A protein surface mixes greasy patches with charges and backbone groups that are comfortable in water, and a binder must compensate each polar group it buries. Our surface belongs to the DNA repair protein methylated-DNA--[protein]-cysteine S-methyltransferase from Pseudomonadaceae, and we approach it with a 69-residue minibinder.

The target is: MKTLPEHLRFTTGHCRFGGLLLAVSDDGVAAILLGDEDAAMVADLQQRFPSTTLKQDSKDLEQDMQALLAYVDHPLGRLQLQRPLAARGSEFQKRVWAELSRIPAGQTITYTELARRVGNPAAVRAVAGACAANPLAMVVPCHRVLRSDGGISGYRWGVDRKLRLIELERELAAGSGA

The starting design is: MKIEEAIEKFEEFENYIIELIGDDVDDDDIFDDELLKFQYENFIYSPNVDLDEEDFEEFKKLVKEKFQQ

This is the structural model for those sequences.
Amino acid sequence: MKTLPEHLRFTTGHCRFGGLLLAVSDDGVAAILLGDEDAAMVADLQQRFPSTTLKQDSKDLEQDMQALLAYVDHPLGRLQLQRPLAARGSEFQKRVWAELSRIPAGQTITYTELARRVGNPAAVRAVAGACAANPLAMVVPCHRVLRSDGGISGYRWGVDRKLRLIELERELAAGSGA
Amino acid sequence: MKIEEAIEKFEEFENYIIELIGDDVDDDDIFDDELLKFQYENFIYSPNVDLDEEDFEEFKKLVKEKFQQ
């Protein structure tokens, strides 16, 4: 229920999964988005923050963008952002995102298991909704959650990216990607 | 905003959720107050961040009437 910020600063970069956008508010990192083109990612950012003034500031955000890019290439390592994570969300969403962050790279769980971990096994839809609302691509690893049948479906930034993220992380965890 | 628009966006979001989690969805889960409040505030109705409790109760009633068939 927190009000939207008046301003966000953002920058874009490029990673092995395509374009990458990093946005910050006064509280910290507010969004990390993936996409094919910068304009599409900026449009996605504006949709998430409809009343917010967006300002590109690549110089100010250079250090955090480089740390994010390094993490994207080596997700078994530590994310070393200067700014704290400050994703906007309800208390329930934040509980889900916290549980997502405990899933190690190279592992996956089901939406049913995630609901159990957040303390409400009947809340599978609500948990999936929180995954869909995730504003911090890869850093909050909603890509590590699968259907009970093992199917990979649904990812805010494309099912192809979800598959590639899971495969990379599994290979690195097994030691085969070194 | 109108309640009718919120109902349309709820349907779009629910279709996405069903695609995301498949047949493991229990119909009773769509009436969980926490999910409905989340959808009302954050995905269905994102331009209107803070809505009063009376508007949310009407939204819940209409969703249940439309999708409990």

No affinity experiments stand behind what follows; structures and outcomes alike are computed predictions. Each trial modifies the incumbent, the best design so far.

What p.Phe13Trp/p.Leu20Ile/p.Phe38Leu produces is far tighter predicted binding. The starting design cannot be placed reliably on the target, but this one can. From the binder's first helix, Trp13 meets target Ala132, and Ile20 lies against target Tyr111 and Gly154. From its second, Leu38 meets target Phe92 and Ala126. Both helices apparently find a hydrophobic footing, and all three substitutions carry forward.

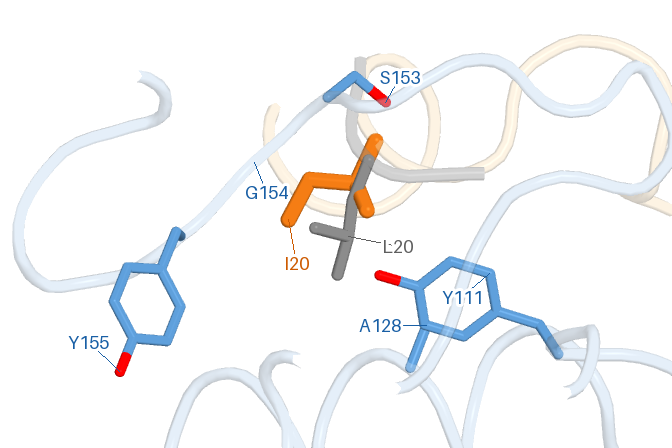
Here is p.Leu20Ile, the old side chain gray and the new orange, with target residues including Tyr111 and Gly154 in blue. Only one of the repeated predictions is pictured each time, with dashes for its possible hydrogen bonds; some don't hold up in repeat predictions, and the text doesn't count them.

Taken as a set, p.Ile17Val/p.Gln39His/p.Ser46Asp appears binding-neutral in the model. The smaller valine only grazes target Arg125, Ala128 and Gly129, while histidine keeps target Arg125 but loses Ala126. New contacts from binder Tyr16 may compensate. The incumbent stays.

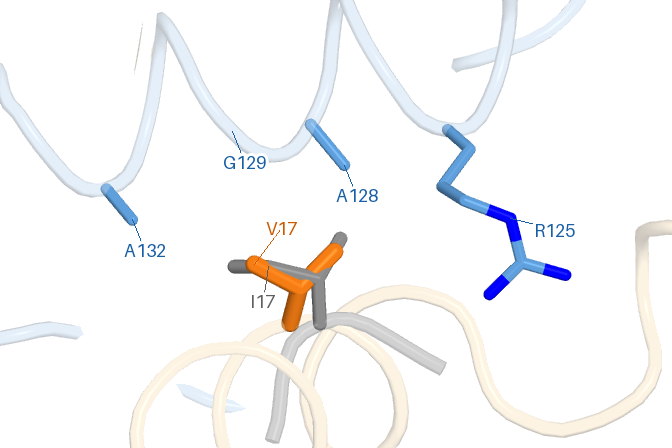
We see p.Ile17Val beside target Arg125, Ala128 and Gly129.

The p.Trp13Tyr/p.Asp24His/p.Tyr45His variant brings no predicted gain or loss. Binder position 24 gives up its hydrogen bonds to target Ser148, and position 45 leaves the target's Arg88 loop for Met1. Binder Asp23 takes up bonding to Ser148, perhaps cushioning the change. Nothing carries forward.

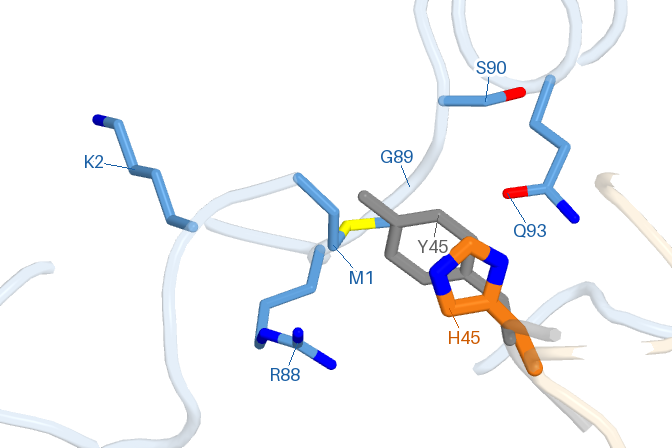
This is p.Tyr45His near target Met1, Arg88 and Ser90.

Looking at p.Glu14Tyr/p.Leu38Gln/p.Ser46Asn/p.Val49Phe, the computed verdict is strongly unfavorable. Position 14 trades a salt bridge with target Arg125 for simple packing, polar Gln38 scarcely reaches target Phe92, and position 49 loses its backbone hydrogen bond to target Lys2. Any of these could contribute.

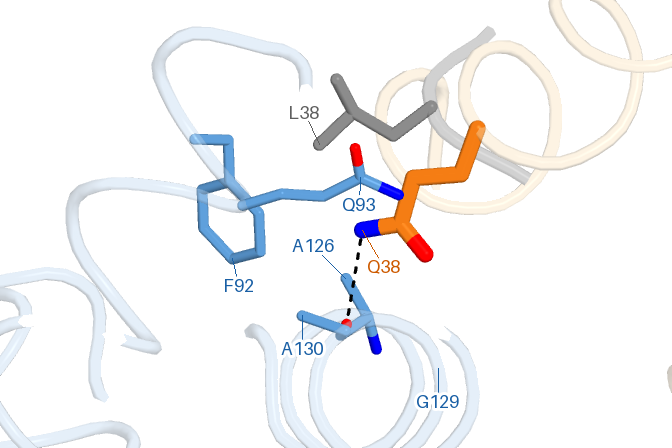
With the old binder laid onto the new pose, p.Leu38Gln appears beside target Phe92 and Ala126.

Next, p.Ile20Met/p.Ile21Leu is predicted to make the design bind better. Methionine keeps target Tyr111 and Gly154, extends to Ala128 and Ala132, and adds a backbone hydrogen bond to Arg147. Leucine also reaches target Ala128. Isoleucine branches next to the backbone, so its replacements may settle more easily over these small alanines. This becomes the incumbent.

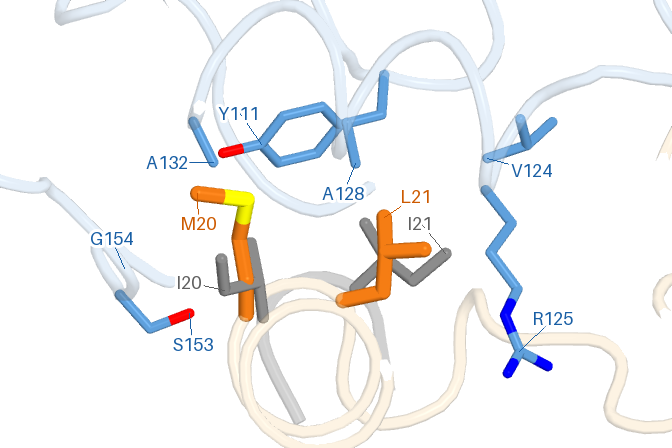
Target Tyr111, Ala128 and Ala132 accompany p.Ile20Met/p.Ile21Leu.

If we introduce p.Ile17Val/p.Ile18Val/p.Glu53Asp, we see steady predicted binding. Binder Val17 keeps isoleucine's partners, Val18 eases away from target Arg125, and Asp53 loses a hydrogen bond to the backbone of target Met1. These positions seem to tolerate shortening, but the incumbent stands.

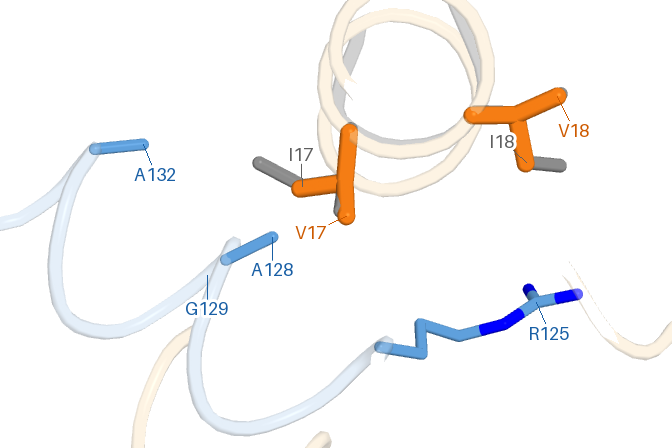
Here p.Ile17Val/p.Ile18Val appears with target Arg125, Ala128 and Gly129.

What p.Glu19Tyr/p.Ser46Asp produces is essentially unaltered binding in the model. Tyrosine rests against target Ser153, and its backbone hydrogen bond moves there from target Arg147. Aspartate merely brushes target Lys2. Binder Trp13 and Tyr16 lose their packing against target Ala132, so gains and losses may cancel. We keep the incumbent.

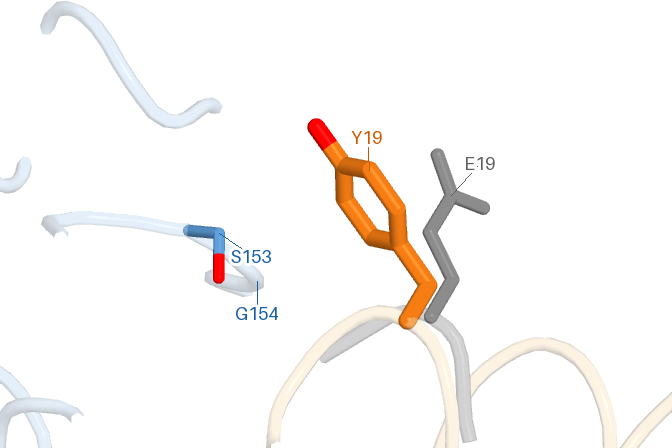
This view shows p.Glu19Tyr with target Ser153 and Gly154.

Taken together, p.Asp29Glu/p.Asn42Gln/p.Tyr45Glu/p.Ser46Asp appears to favor binding in the prediction. In the binder loop after the first helix, Asp29 hardly reaches the target, whereas Glu29 hydrogen-bonds to the backbone of target Val124, Arg125 and Ala126. These residues begin a helix, where exposed amide groups typically welcome a carboxylate, and one extra methylene plausibly supplies the reach.

On the binder's second helix, Gln42 bonds to the backbone of target Ala130 as well as Ala126, and Glu45 forms a salt bridge with target Arg88, where tyrosine only packs. We cannot divide the credit, and all four substitutions enter the incumbent.

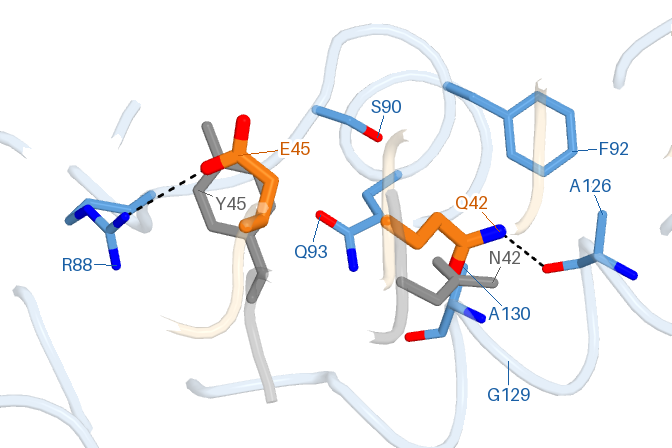
We see p.Tyr45Glu/p.Asn42Gln with target Arg88, Gln93, Ala126 and Ala130.

The p.Glu14Tyr/p.Ile17Val variant is one to drop, with weaker predicted binding. Tyrosine hydrogen-bonds to target Arg125 but cannot pair with its charge, and valine loses target Gly129. Since Val17 is tolerated in earlier designs, the missing salt bridge is the likelier cause.

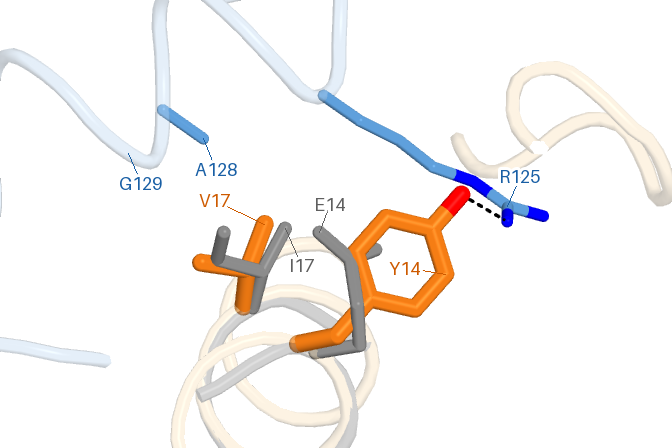
Target Arg125, Ala128 and Gly129 are drawn with p.Ile17Val/p.Glu14Tyr.

Looking at p.Leu21Ile/p.Glu29Asp, the predicted binding verdict is unfavorable. Both are reversions: isoleucine loses target Ala128, and aspartate exchanges the hydrogen bonds at the start of the target helix for a salt bridge with its Arg125. Charge is unchanged, which suggests that shape and reach matter.

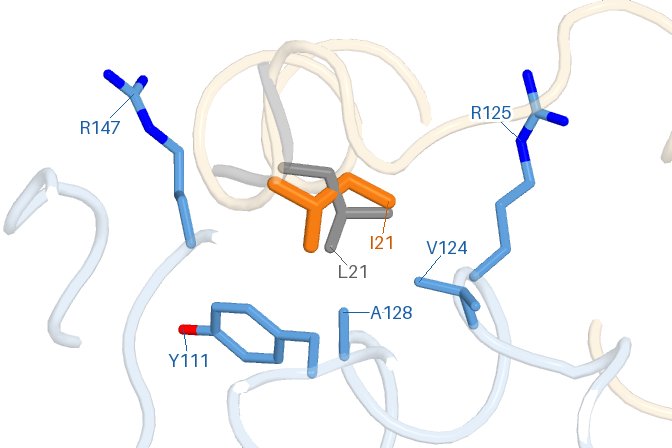
Here is p.Leu21Ile among target Tyr111, Val124, Arg125 and Ala128.

Next, p.Leu21Phe/p.Leu38Phe/p.Ile44Leu is predicted to make the design bind far worse. No reliable placement remains, so contacts cannot explain the result. Phenylalanine may be too bulky for one or both leucine sites, and the starting design, also unplaced, shares Phe38.

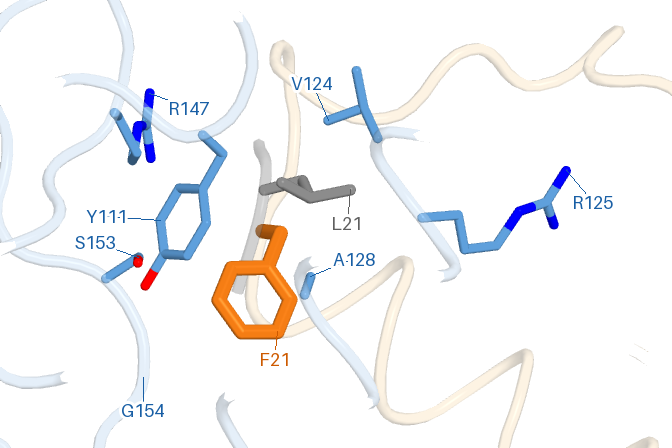
This is p.Leu21Phe with target Tyr111, Val124 and Ala128.

If we introduce p.Glu14Leu/p.Leu21Gly/p.Gln42Ala/p.Glu45Asp, we see much looser modelled binding. Leu14 cannot form the salt bridge to target Arg125, glycine removes a well-packed side chain, and Ala42 loses the hydrogen bonds to target Ala126 and Ala130. Asp45 keeps its charge but no longer bridges to target Arg88, presumably falling short.

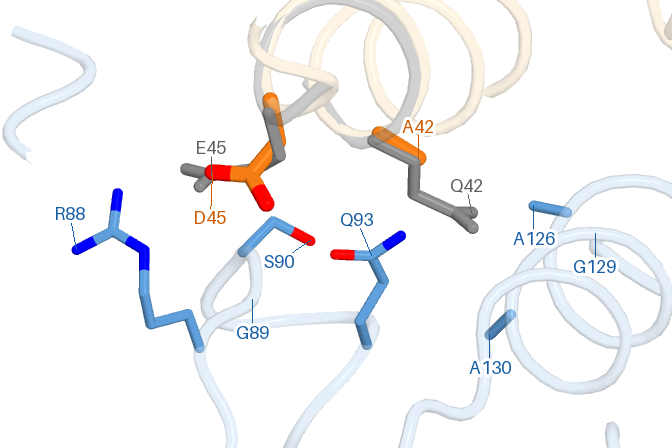
We see p.Glu45Asp/p.Gln42Ala near target Arg88, Gln93 and Ala130.

What p.Tyr16Val/p.Asp50Glu/p.Glu53Asp produces is about the same predicted binding. The two acidic positions have little contact before or after. Valine gives up tyrosine's packing against target Ala132 and its hydrogen bond to the backbone of target Tyr155, so these contacts seem dispensable. The incumbent remains.

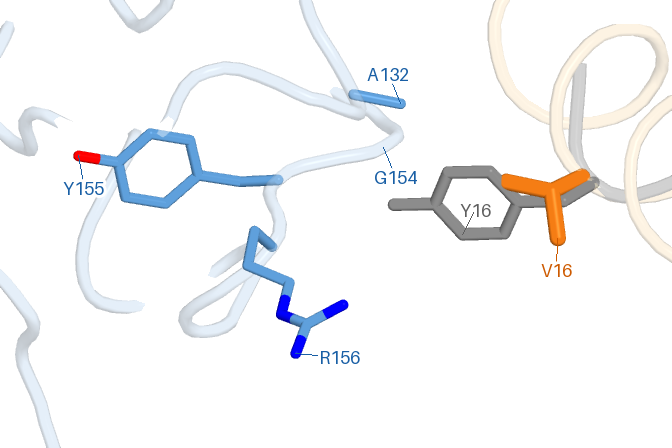
Target Ala132 and Tyr155 appear beside p.Tyr16Val.

Taken as a pair, p.Leu35Tyr/p.Gln39Asp appears to disfavor binding strongly in the model. Tyrosine loses target Ala123. Aspartate gains a salt bridge with target Arg125, but binder Asp26 and Asp27 lose their bonds to that same arginine. Another acid may simply compete for a partner that is already occupied.

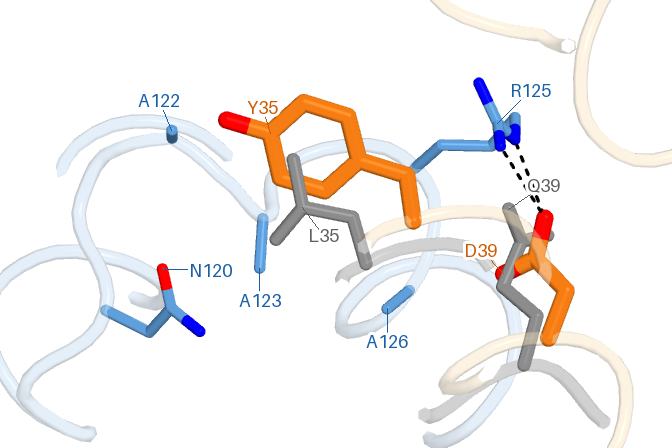
Here p.Leu35Tyr/p.Gln39Asp is shown with target Ala122, Ala123 and Arg125.

The p.Asp26Lys/p.Gln39Ser/p.Glu41Arg/p.Glu45Arg variant is predicted to bind far worse, and we drop it. Arg45 puts a positive charge beside target Arg88 in place of a salt bridge, while Ser39 and binder Asp27 lose their holds on target Arg125. Reversing three acidic charges probably suits this arginine-bearing surface poorly.

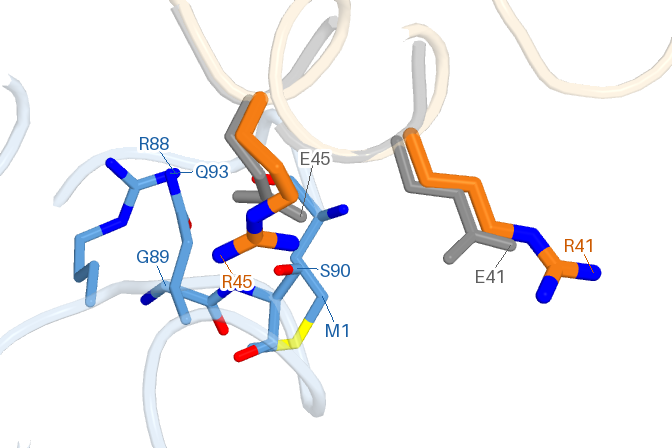
This view shows p.Glu45Arg/p.Glu41Arg near target Arg88 and Ser90.

Looking at p.Asp26Ser/p.Glu29Lys/p.Leu38Gln, the computed verdict is unfavorable. Ser26 loses a backbone hydrogen bond to target Arg125, and Gln38 leaves target Phe92. Lys29 finds no lasting partner, as we might expect of a cation offered the amide end of a helix.

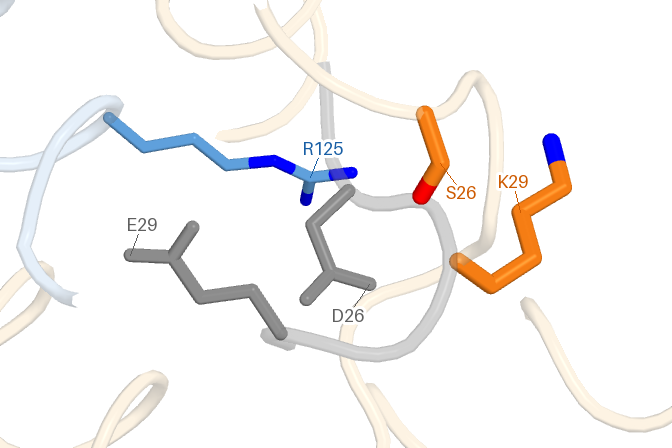
With the old binder laid onto the new pose, p.Glu29Lys/p.Asp26Ser appears beside target Arg125.

Next, p.Tyr16Thr/p.Ile18Glu/p.Glu45Tyr/p.Val49Gln is predicted to make the design bind far worse. Binder positions 16, 18 and 49 disengage, and Tyr45 keeps only target Gly89. Since losing Tyr16 is tolerated elsewhere, suspicion falls more on the lost salt bridge to target Arg88 or the lost backbone bond to target Lys2, though neither is isolated.

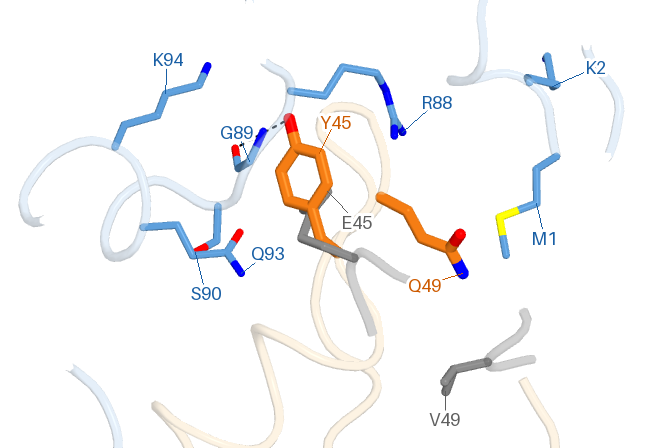
We see p.Glu45Tyr/p.Val49Gln with target Lys2, Arg88 and Gly89.

The best design overall is therefore the incumbent from the eighth trial, which builds on the first and fifth. It has a confidently modelled interface and is predicted to bind far better than the start, from which it differs by p.Phe13Trp/p.Leu20Met/p.Ile21Leu/p.Asp29Glu/p.Phe38Leu/p.Asn42Gln/p.Tyr45Glu/p.Ser46Asp.

Its sequence is: MKIEEAIEKFEEWENYIIEMLGDDVDDDEIFDDELLKLQYEQFIEDPNVDLDEEDFEEFKKLVKEKFQQ

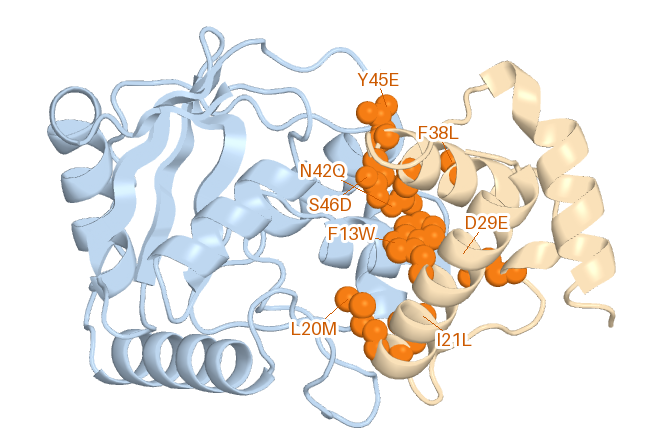
The whole complex shows the target in pale blue and the binder in pale orange, with side chains changed from the start as orange spheres.

So what does this target want? Every trial changes several residues, so the role of each remains an inference. The predictions favor flexible, nonaromatic hydrophobic side chains: binder Met20 and Leu21 over target Tyr111 and Ala128, and binder Leu38 against target Phe92. Around them, they favor polar groups with enough reach. Binder Glu14 pairs with target Arg125, binder Glu45 pairs with target Arg88, binder Glu29 caps the target helix beginning at Val124, and binder Gln42 bonds to that helix's backbone farther along.

Binder positions 16, 17, 19 and 53 look more forgiving. The predictions argue against shortening Glu29 or Glu45, neutralizing Glu14, turning interface acids into bases, or adding a competing acid at position 39. They also disfavor designs with phenylalanine or glycine at binder position 21, or with phenylalanine or glutamine at position 38.